# Mutating a nanobody against a Halalkalicoccus regulator

The target is a winged helix-turn-helix transcriptional regulator from Halalkalicoccus, possibly just one domain of it.

Target sequence: MNSNGENQRRTVTDMIIMAAIRKHGPEATTSEIADEIGLSPQLTRYRLSRLELQGELESEIREKNDLWRKI

Starting nanobody, numbered sequentially along the chain: QVQLQESGGGLVQAGGSLRLSCAASGSIISRSNLGWYRQAPGKQRELVAAIAIGRFTIYANSVKGRFTISRDNAANTVYLQMNSLKPEDTAVYYCNVEELIEDGPPLSYWGQGTQVTVSS

A model of the two together, with the target as the first chain:
């Protein structure tokens, strides 16, 4: 539909998430990211999963609090 | 229909300061991630500063230590304080508000832009 930045450009929300991961080191848990940026864990995981599908992140599944790292 | 109104741009001498404001017509700032972007002639639009719903902030390397983003949820406004301005800061500055919603991608709103011109 609209091809301005939606197809190729990160949103400000995604940029915030990526920067929060970088601040915590090479990896961060969903809870750490959510706490840092002030979003719910559920919304945070949703955005993280989308970034993983786009090839920006990878995850390592832990019991209740996945680890995320920038590819 | 939410509208964003930027203000505070203008012509300033190098070393000077300006404060940009972006007021939203609806009460959305408190549930939004916020950004200031800029676009100079012949260049791509670039992120200058962003602030999360919490207090987490990010800045472009070229503006760290000189620019400060802040929000006032009660006034439904986001600000960019620009100090120690340089000619390379000359650009149109755009406010971006991303309202988080329960289901789906954030709703994204853009202002019309405000010109900042820094003379040498």
């Amino acid at each position: 539909m609209n091809s301005n930045g939606e197809n190729q450009r990160r949103t400000v929300t995604d940029m915030i998430i990526m920067a929060a991961i970088r601040k915590h080191g090479p990896e961060a848990t969903t809870s750490e990211i959510a706490d840092e940026i002030g979003l719910s864990p559920q919304l945070t995981r949703y955005r993280l999963s989308r970034l993983e599908l786009q090839g920006e992140l990878e995850s390592e599944i832990r019991e209740k609090n996945d680890l995320w790292r920038k590819i | 229909q939410v509208q964003l109104q930027e203000s505070g741009g203008g012509l300033v001498q190098a070393g000077g300061s300006l404060r940009l404001s972006c007021a939203a017509s609806g009460s959305i700032i408190s549930r939004s991630n916020l950004g200031w972007y800029r676009q100079a002639p012949g260049k791509q639009r670039e992120l200058v500063a962003a602030i999360a719903i919490g207090r987490f902030t990010i800045y472009a390397n070229s503006v760290k230590g000189r620019f400060t983003i802040s929000r006032d949820n009660a006034a439904n406004t986001v600000y960019l304080q620009m100090n120690s301005l340089k000619p390379e800061d000359t650009a149109v500055y755009y406010c971006n508000v991303e309202e988080l919603i329960e289901d789906g991608p954030p709703l994204s709103y853009w202002g019309q832009g405000t010109q900042v011109t820094v003379s040498s």

All structures and binding effects here are computed estimates that only experiments could confirm.

## Trial 1: I51S

Is the I51S variant a stronger binder than the parent sequence, our best design so far? No, it is predicted to be about equivalent. The binder's Ile51, in CDR2, only grazes target Ile16, and serine does the same. This side chain seems to contribute little to the interface, and we keep isoleucine.

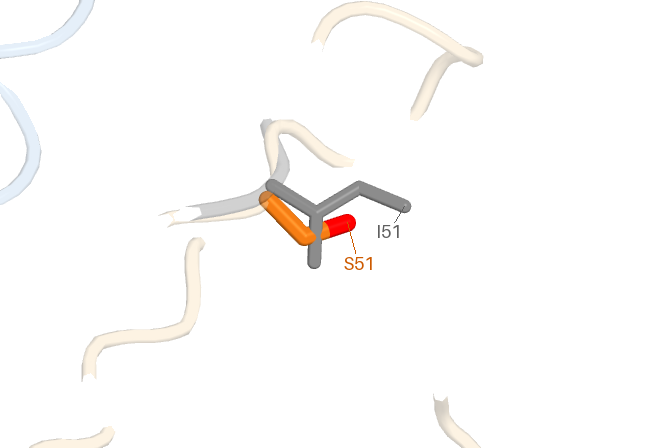
I51S has no target residue near enough to draw; close-ups show the old side chain in gray, the new in orange and target residues in blue. These views use one predicted model apiece and draw its polar contacts as dashes; the text counts only contacts that most of the models share.

## Trial 2: E98W

True or false: E98W would outperform the parent sequence? False, it is predicted to do far worse. Glu98 in CDR3 lies against target Thr11 and Val12 and hydrogen-bonds to both the backbone and side chain of Thr13. Tryptophan is much larger and cannot accept those bonds. The variant has no reliable modelled placement, so Glu98 stays.

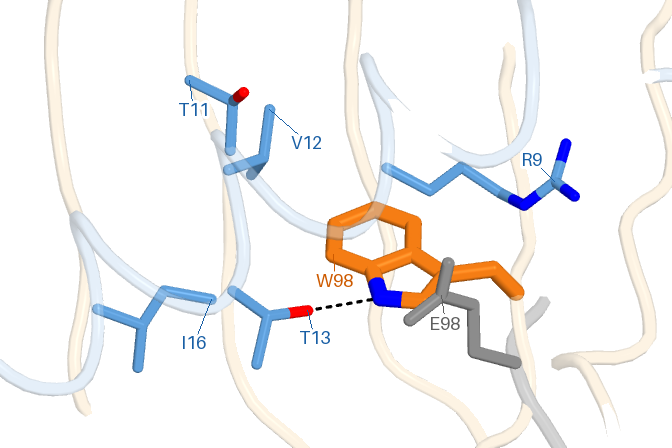
E98W with target Thr11, Val12 and Thr13.

## Trial 3: I53V/G104K

If the parent sequence acquires I53V/G104K, which way does binding move? Probably nowhere; the prediction stays flat. In CDR2, Ile53 rests on target Leu39, while the shorter valine just brushes Ile37 and Gly38. In CDR3, lysine trades glycine's faint contact with target Tyr46 for one with Leu43. New hydrogen bonds from the binder's Tyr37 and Asn96 may offset the lost packing. Neither mutation is kept.

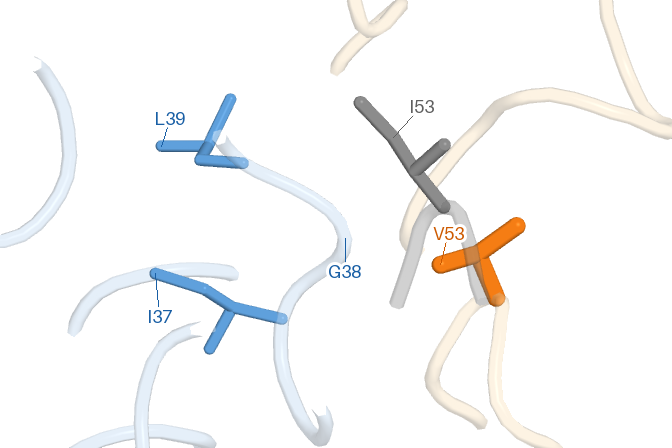
I53V with target Ile37, Gly38 and Leu39.

## Trial 4: E98L

What about E98L, good idea or bad? Bad idea: predicted binding drops sharply, and no dependable bound structure emerges. Leucine is close to glutamate in size, so bulk alone is an unlikely explanation. Like tryptophan, it lacks oxygens to accept hydrogen bonds from target Thr13, which suggests that those bonds anchor the binder. We retain glutamate.

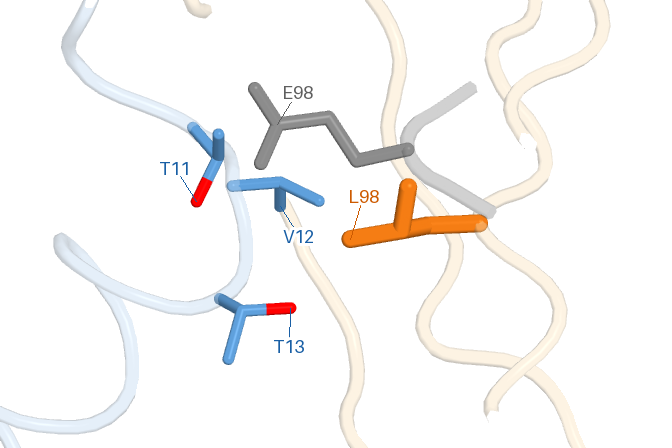
E98L with target Thr11, Val12 and Thr13.

## Trial 5: G35I/A52D

How does predicted affinity change with G35I/A52D? It falls steeply. Gly35 in CDR1 sits at the fringe of target Val12, and Ala52 in CDR2 nestles against target Ile16 and Ile37. The variant cannot be placed with confidence. Isoleucine may crowd the first site, or aspartate may bury a charge in the second, but we cannot separate the effects. Both are discarded.

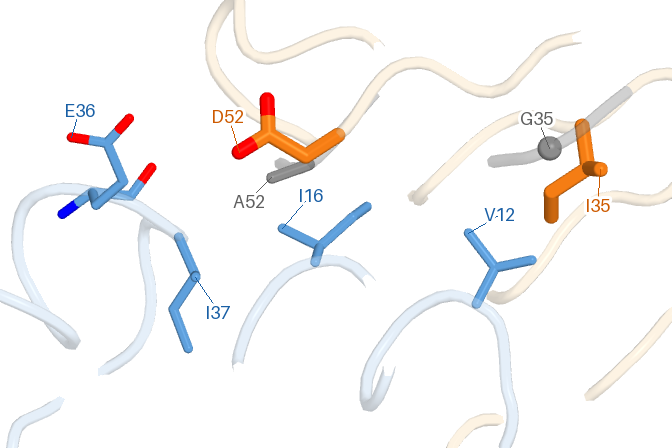
G35I/A52D with target Val12, Ile16, Glu36 and Ile37.

## Trial 6: D103Y

Does D103Y favour binding or disfavour it? The prediction says it favours it. Asp103 in CDR3 has no lasting contact with the target, whereas tyrosine lies against target Tyr46. The backbones of binder residues 101 and 104 also gain hydrogen bonds to target Arg47 and Tyr46, respectively. Aromatic packing probably settles the loop against this helix, outweighing some contacts lost in CDR2. D103Y joins the parent sequence.

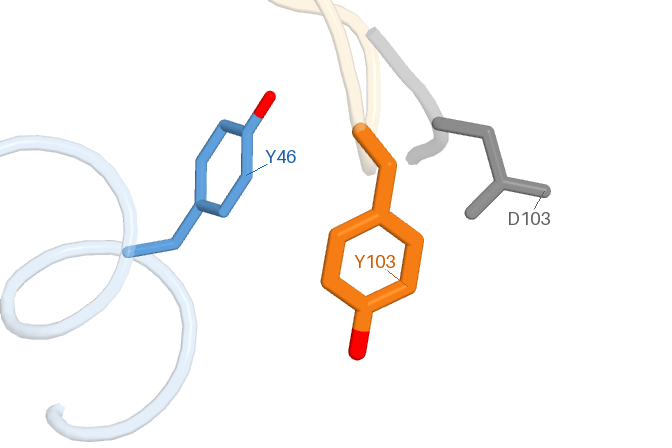
D103Y with target Tyr46.

## Trial 7: A50R/Y103V

Is A50R/Y103V a stronger binder than the new parent sequence? No, it is predicted to be much weaker, with no trustworthy placement. Ala50 in CDR2 touches target Ile16, where a long, charged arginine may not fit. Valine at 103 gives up the ring that meets target Tyr46. Either change could be responsible, and neither goes forward.

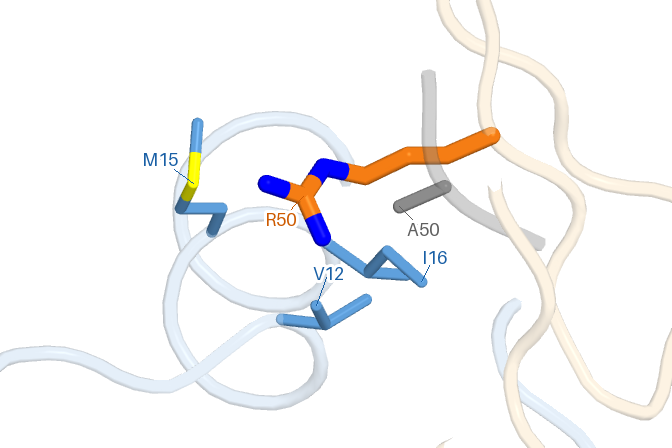
A50R with target Val12, Met15 and Ile16.

## Trial 8: F56Y

True or false: F56Y would bind better than the parent sequence? False, it is expected to underperform. Phe56 in CDR2 covers target Ala19, Ala20, Lys23 and Glu36. Tyrosine trades Ala20 for Ile16, and the binder's Gly54 loses its backbone hydrogen bond to target Ile37. The added hydroxyl may sit poorly on this largely nonpolar patch, so phenylalanine stays.

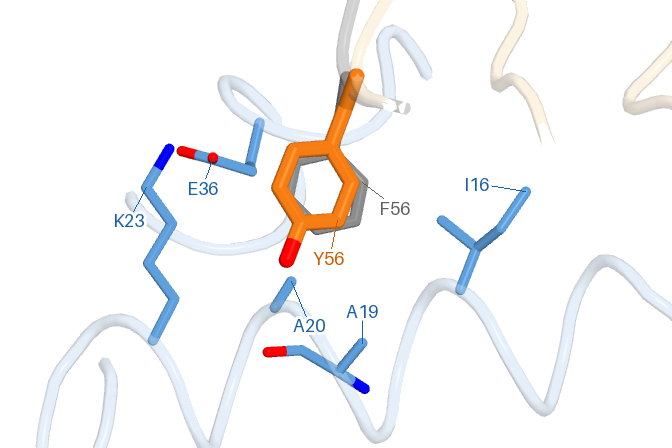
F56Y with target Ile16, Ala19, Ala20, Lys23 and Glu36.

## Trial 9: G54P

Suppose the parent sequence acquires G54P: where does binding go? Far downward, by prediction. Gly54 in CDR2 forms a backbone-to-backbone hydrogen bond with target Ile37, while proline merely skims Gly38. The binder's Ala52 and Phe56 also lose contact with target Ile37 and Ala20, respectively. Proline has no amide hydrogen and restricts the backbone, so it plausibly distorts the whole turn. We leave it out.

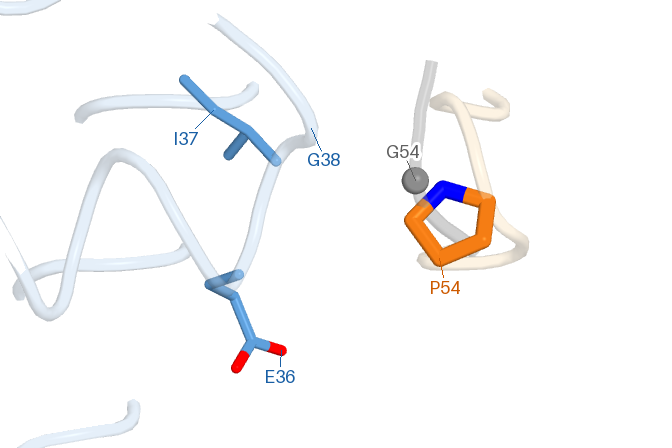
G54P with target Glu36, Ile37 and Gly38.

## Trial 10: A52Q

Is A52Q a good idea or a bad one? A bad one: predicted affinity plunges, and the bound arrangement is uncertain. Alanine's methyl group fits against target Ile16 and Ile37, a site probably too tight and greasy for glutamine. The earlier aspartate variant fits that reading, although it carried another mutation. Ala52 remains.

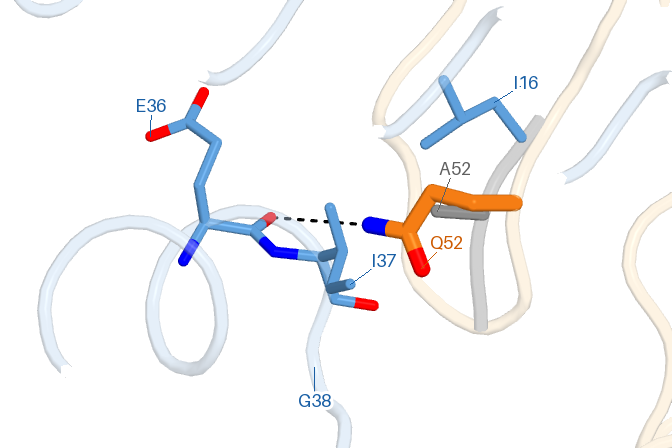
A52Q with target Ile16, Glu36, Ile37 and Gly38.

## Trial 11: F56Y/I101G

What happens to predicted affinity with F56Y/I101G? It falls. This time Tyr56 preserves phenylalanine's contacts and adds a hydrogen bond to the backbone of target Ala19. In CDR3, Gly101 loses isoleucine's backbone bond to target Arg47 and only grazes Leu43 and Arg47. Glycine may loosen the loop, but F56Y fares worse alone too, so we cannot single out I101G. Both are dropped.

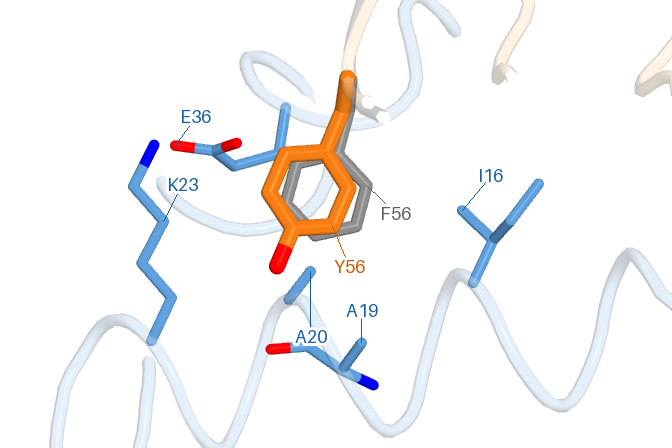
F56Y with target Ile16, Ala19, Ala20, Lys23 and Glu36.

## Trial 12: G104E

Does G104E help binding or hinder it? It helps, according to the prediction. Gly104 in CDR3 makes backbone hydrogen bonds to target Tyr46 and Arg47. Glutamate keeps the bond to Arg47, while the binder's Tyr103 takes over the one to Tyr46. No salt bridge appears, and the contacts hardly explain the gain; replacing a flexible glycine may steady the loop. G104E is carried forward.

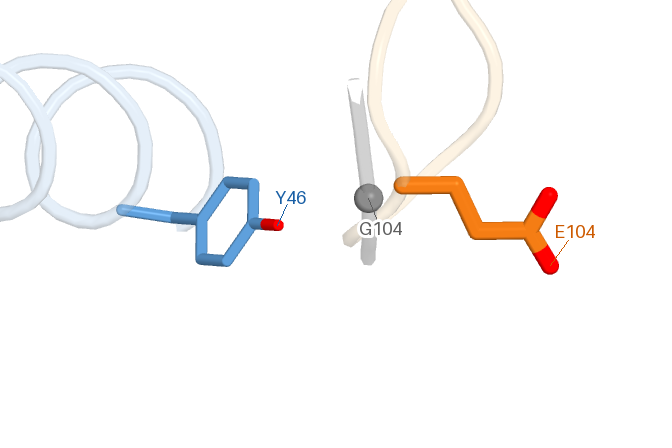
G104E with target Tyr46.

## Trial 13: E104Q

Is E104Q stronger than the updated parent sequence? No, the two are predicted to be equivalent. Glutamine removes the charge but keeps a similar shape and the same backbone hydrogen bond to target Arg47. Negative charge therefore seems unnecessary at this position. With nothing gained, Glu104 stays.

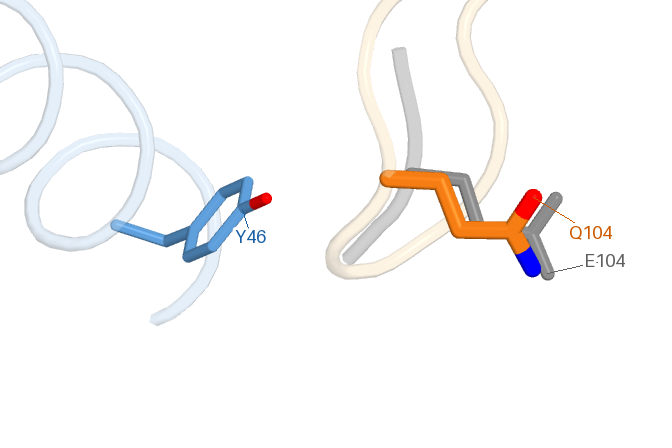
E104Q with target Tyr46.

## Trial 14: Y103F/P106Y

True or false: Y103F/P106Y would beat the parent sequence? False, it is predicted to bind less well. Tyr103 contacts target Leu43 and Tyr46, but phenylalanine shifts to Gln42 and loses the backbone bond to Tyr46. Further along CDR3, tyrosine at 106 keeps proline's contact with target Arg47 and swaps Thr13 for Thr11. Binder residues 101 and 104 both lose their backbone bonds to Arg47, suggesting a displaced loop. Either mutation could cause that, and neither is kept.

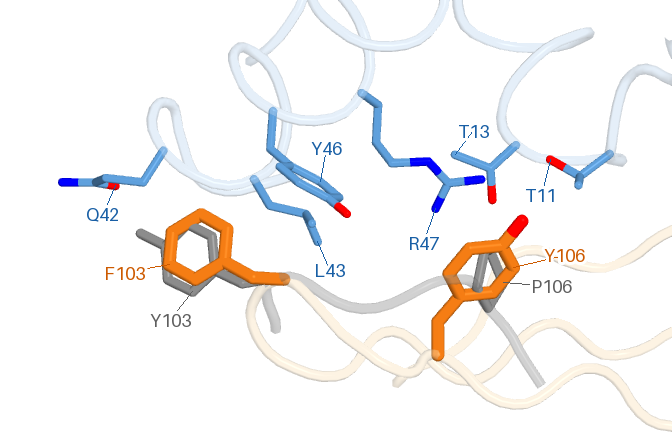
Y103F/P106Y with target Thr11, Thr13, Gln42, Leu43, Tyr46 and Arg47.

## Trial 15: N33F/L100E

If we introduce N33F/L100E, which direction does binding take? Upward, the prediction says. Asn33 in CDR1 hydrogen-bonds to target Thr13 and touches Ile16; phenylalanine gives up the bond but spreads across Thr13, Ile16, Ile37 and Leu39. In CDR3, Glu100 keeps leucine's contact with target Leu39 and adds a hydrogen bond to Thr13 and a salt bridge with Arg47.

The pair seems to divide the work, with the ring covering nonpolar surface and the carboxylate serving polar partners. They share the credit, and both enter the parent sequence.

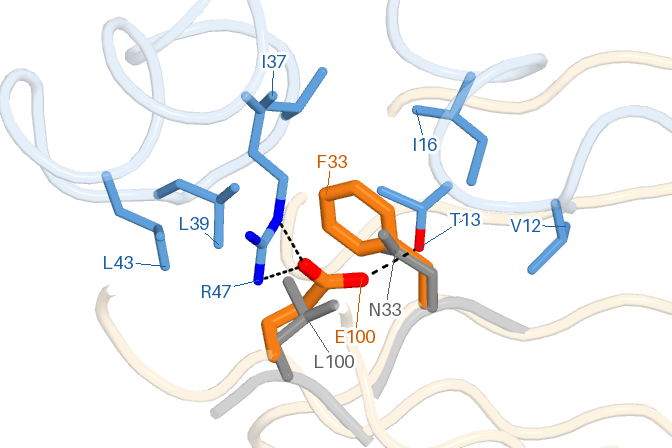
N33F/L100E with target Thr13, Ile16, Ile37, Leu39 and Arg47.

## Trial 16: F33D

And F33D, good idea or bad? Bad, with a large predicted drop. Aspartate gains a hydrogen bond to target Thr13 and a salt bridge with Arg47, but no longer reaches Ile37 or Leu39. The binder's Ile53 also loses its backbone bond to target Ile37. The polar gains apparently cannot repay the lost hydrophobic packing, and another acid near the binder's Glu98 and Glu100 may add repulsion. Phe33 stays.

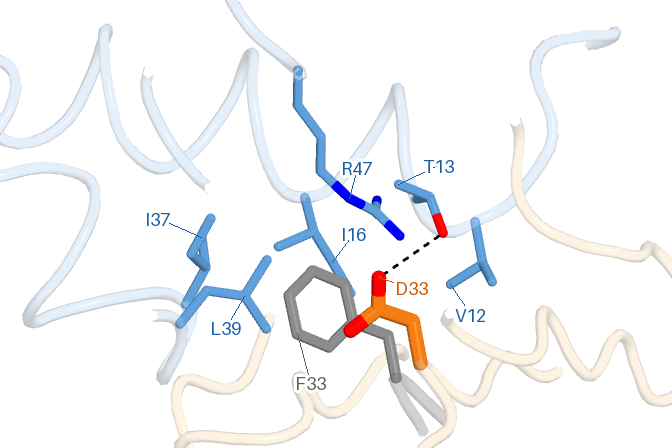
F33D with target Thr13, Ile16, Ile37, Leu39 and Arg47.

## Trial 17: G54Y

How does predicted affinity respond to G54Y? It holds steady. Tyrosine loses glycine's backbone bond to target Ile37 but rests on Gly38, and the binder's Ile53 gains packing against Ile37. This position can evidently accommodate bulk, so proline's trouble more likely comes from its constrained backbone. The parent sequence keeps glycine.

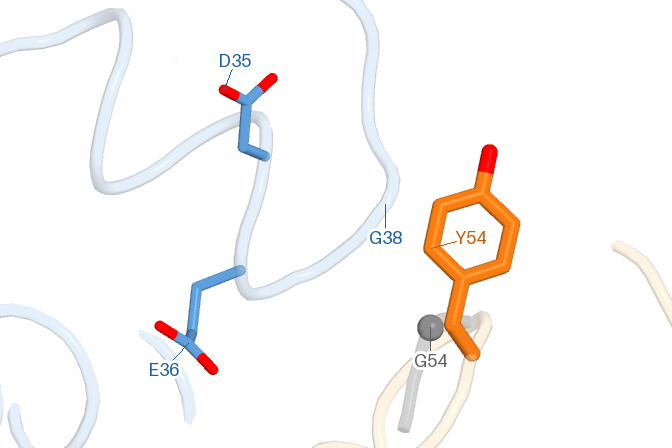
G54Y with target Asp35, Glu36 and Gly38.

## Trial 18: E102Y

Does E102Y favour binding or disfavour it? Neither, as far as the prediction shows. Glu102 in CDR3 hardly reaches target Ser40 and Leu43, while tyrosine contacts Gln42, Leu43 and Tyr46 and hydrogen-bonds to the Leu43 backbone. However, the binder's Tyr103 loses its hold on target Tyr46 and takes over Glu104's backbone bond to Arg47. The loop seems to exchange one set of contacts for a comparable one, and the mutation is not adopted.

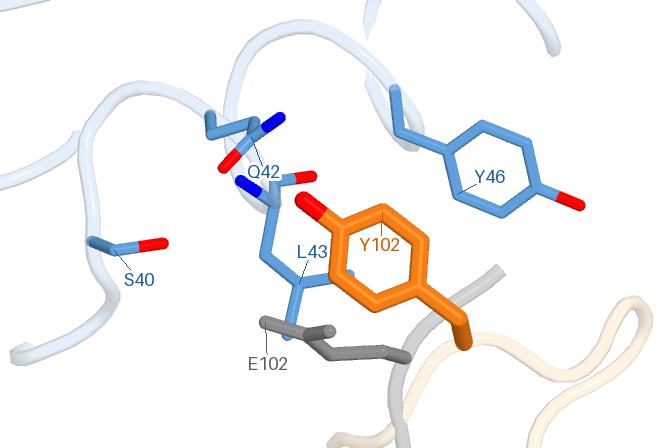
E102Y with target Ser40, Gln42, Leu43 and Tyr46.

## The resulting design

The best design carries N33F/L100E/D103Y/G104E. It is predicted to bind far better than the starting nanobody, with moderate confidence in the modelled interface.

Final sequence: QVQLQESGGGLVQAGGSLRLSCAASGSIISRSFLGWYRQAPGKQRELVAAIAIGRFTIYANSVKGRFTISRDNAANTVYLQMNSLKPEDTAVYYCNVEEEIEYEPPLSYWGQGTQVTVSS

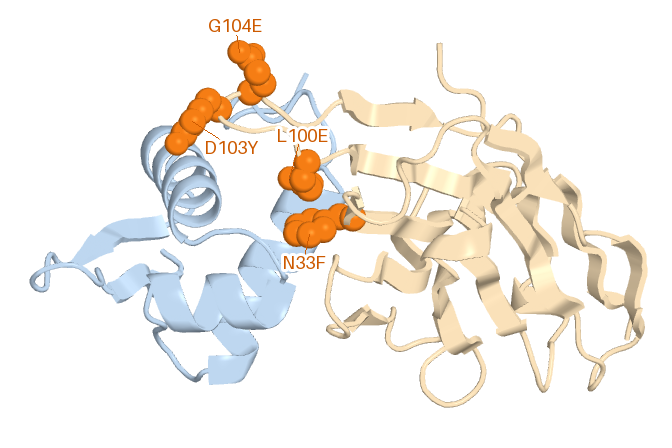
The whole final complex, with the target pale blue, the binder pale orange and the side chains that differ from the start as orange spheres.

## What this target wants from a binder

The predictions favour hydrophobic coverage of the target's Ile16, Ile37 and Leu39, with Phe33 spanning all three and small alanines at binder positions 50 and 52 alongside. Phe56 covers the neighbouring patch around target Ala19 and Ala20, while the binder's Leu47 and Ile58 meet Met15. The CDR2 backbone at 53 and 54 hydrogen-bonds to target Ile37.

Around target Thr13, they favour hydrogen-bond acceptors: Glu98 appears to be an anchor, and Glu100 also pairs with target Arg47. The rest of CDR3 grips target Tyr46 and Arg47 through the ring of Tyr103, packing from Pro106 and backbone bonds from 101, 103 and 104. Glutamate and glutamine serve equally well at 104.

In the binder, the predictions argue against nonpolar replacements at 98, aspartate at 33, larger polar residues at 52, proline at 54 and tyrosine at 56. Bulk at 35 or 50 is suspect, though tried only alongside other mutations. Extra contacts alone are a poor guide, since a new ring or salt bridge can cost the binder interactions it already has.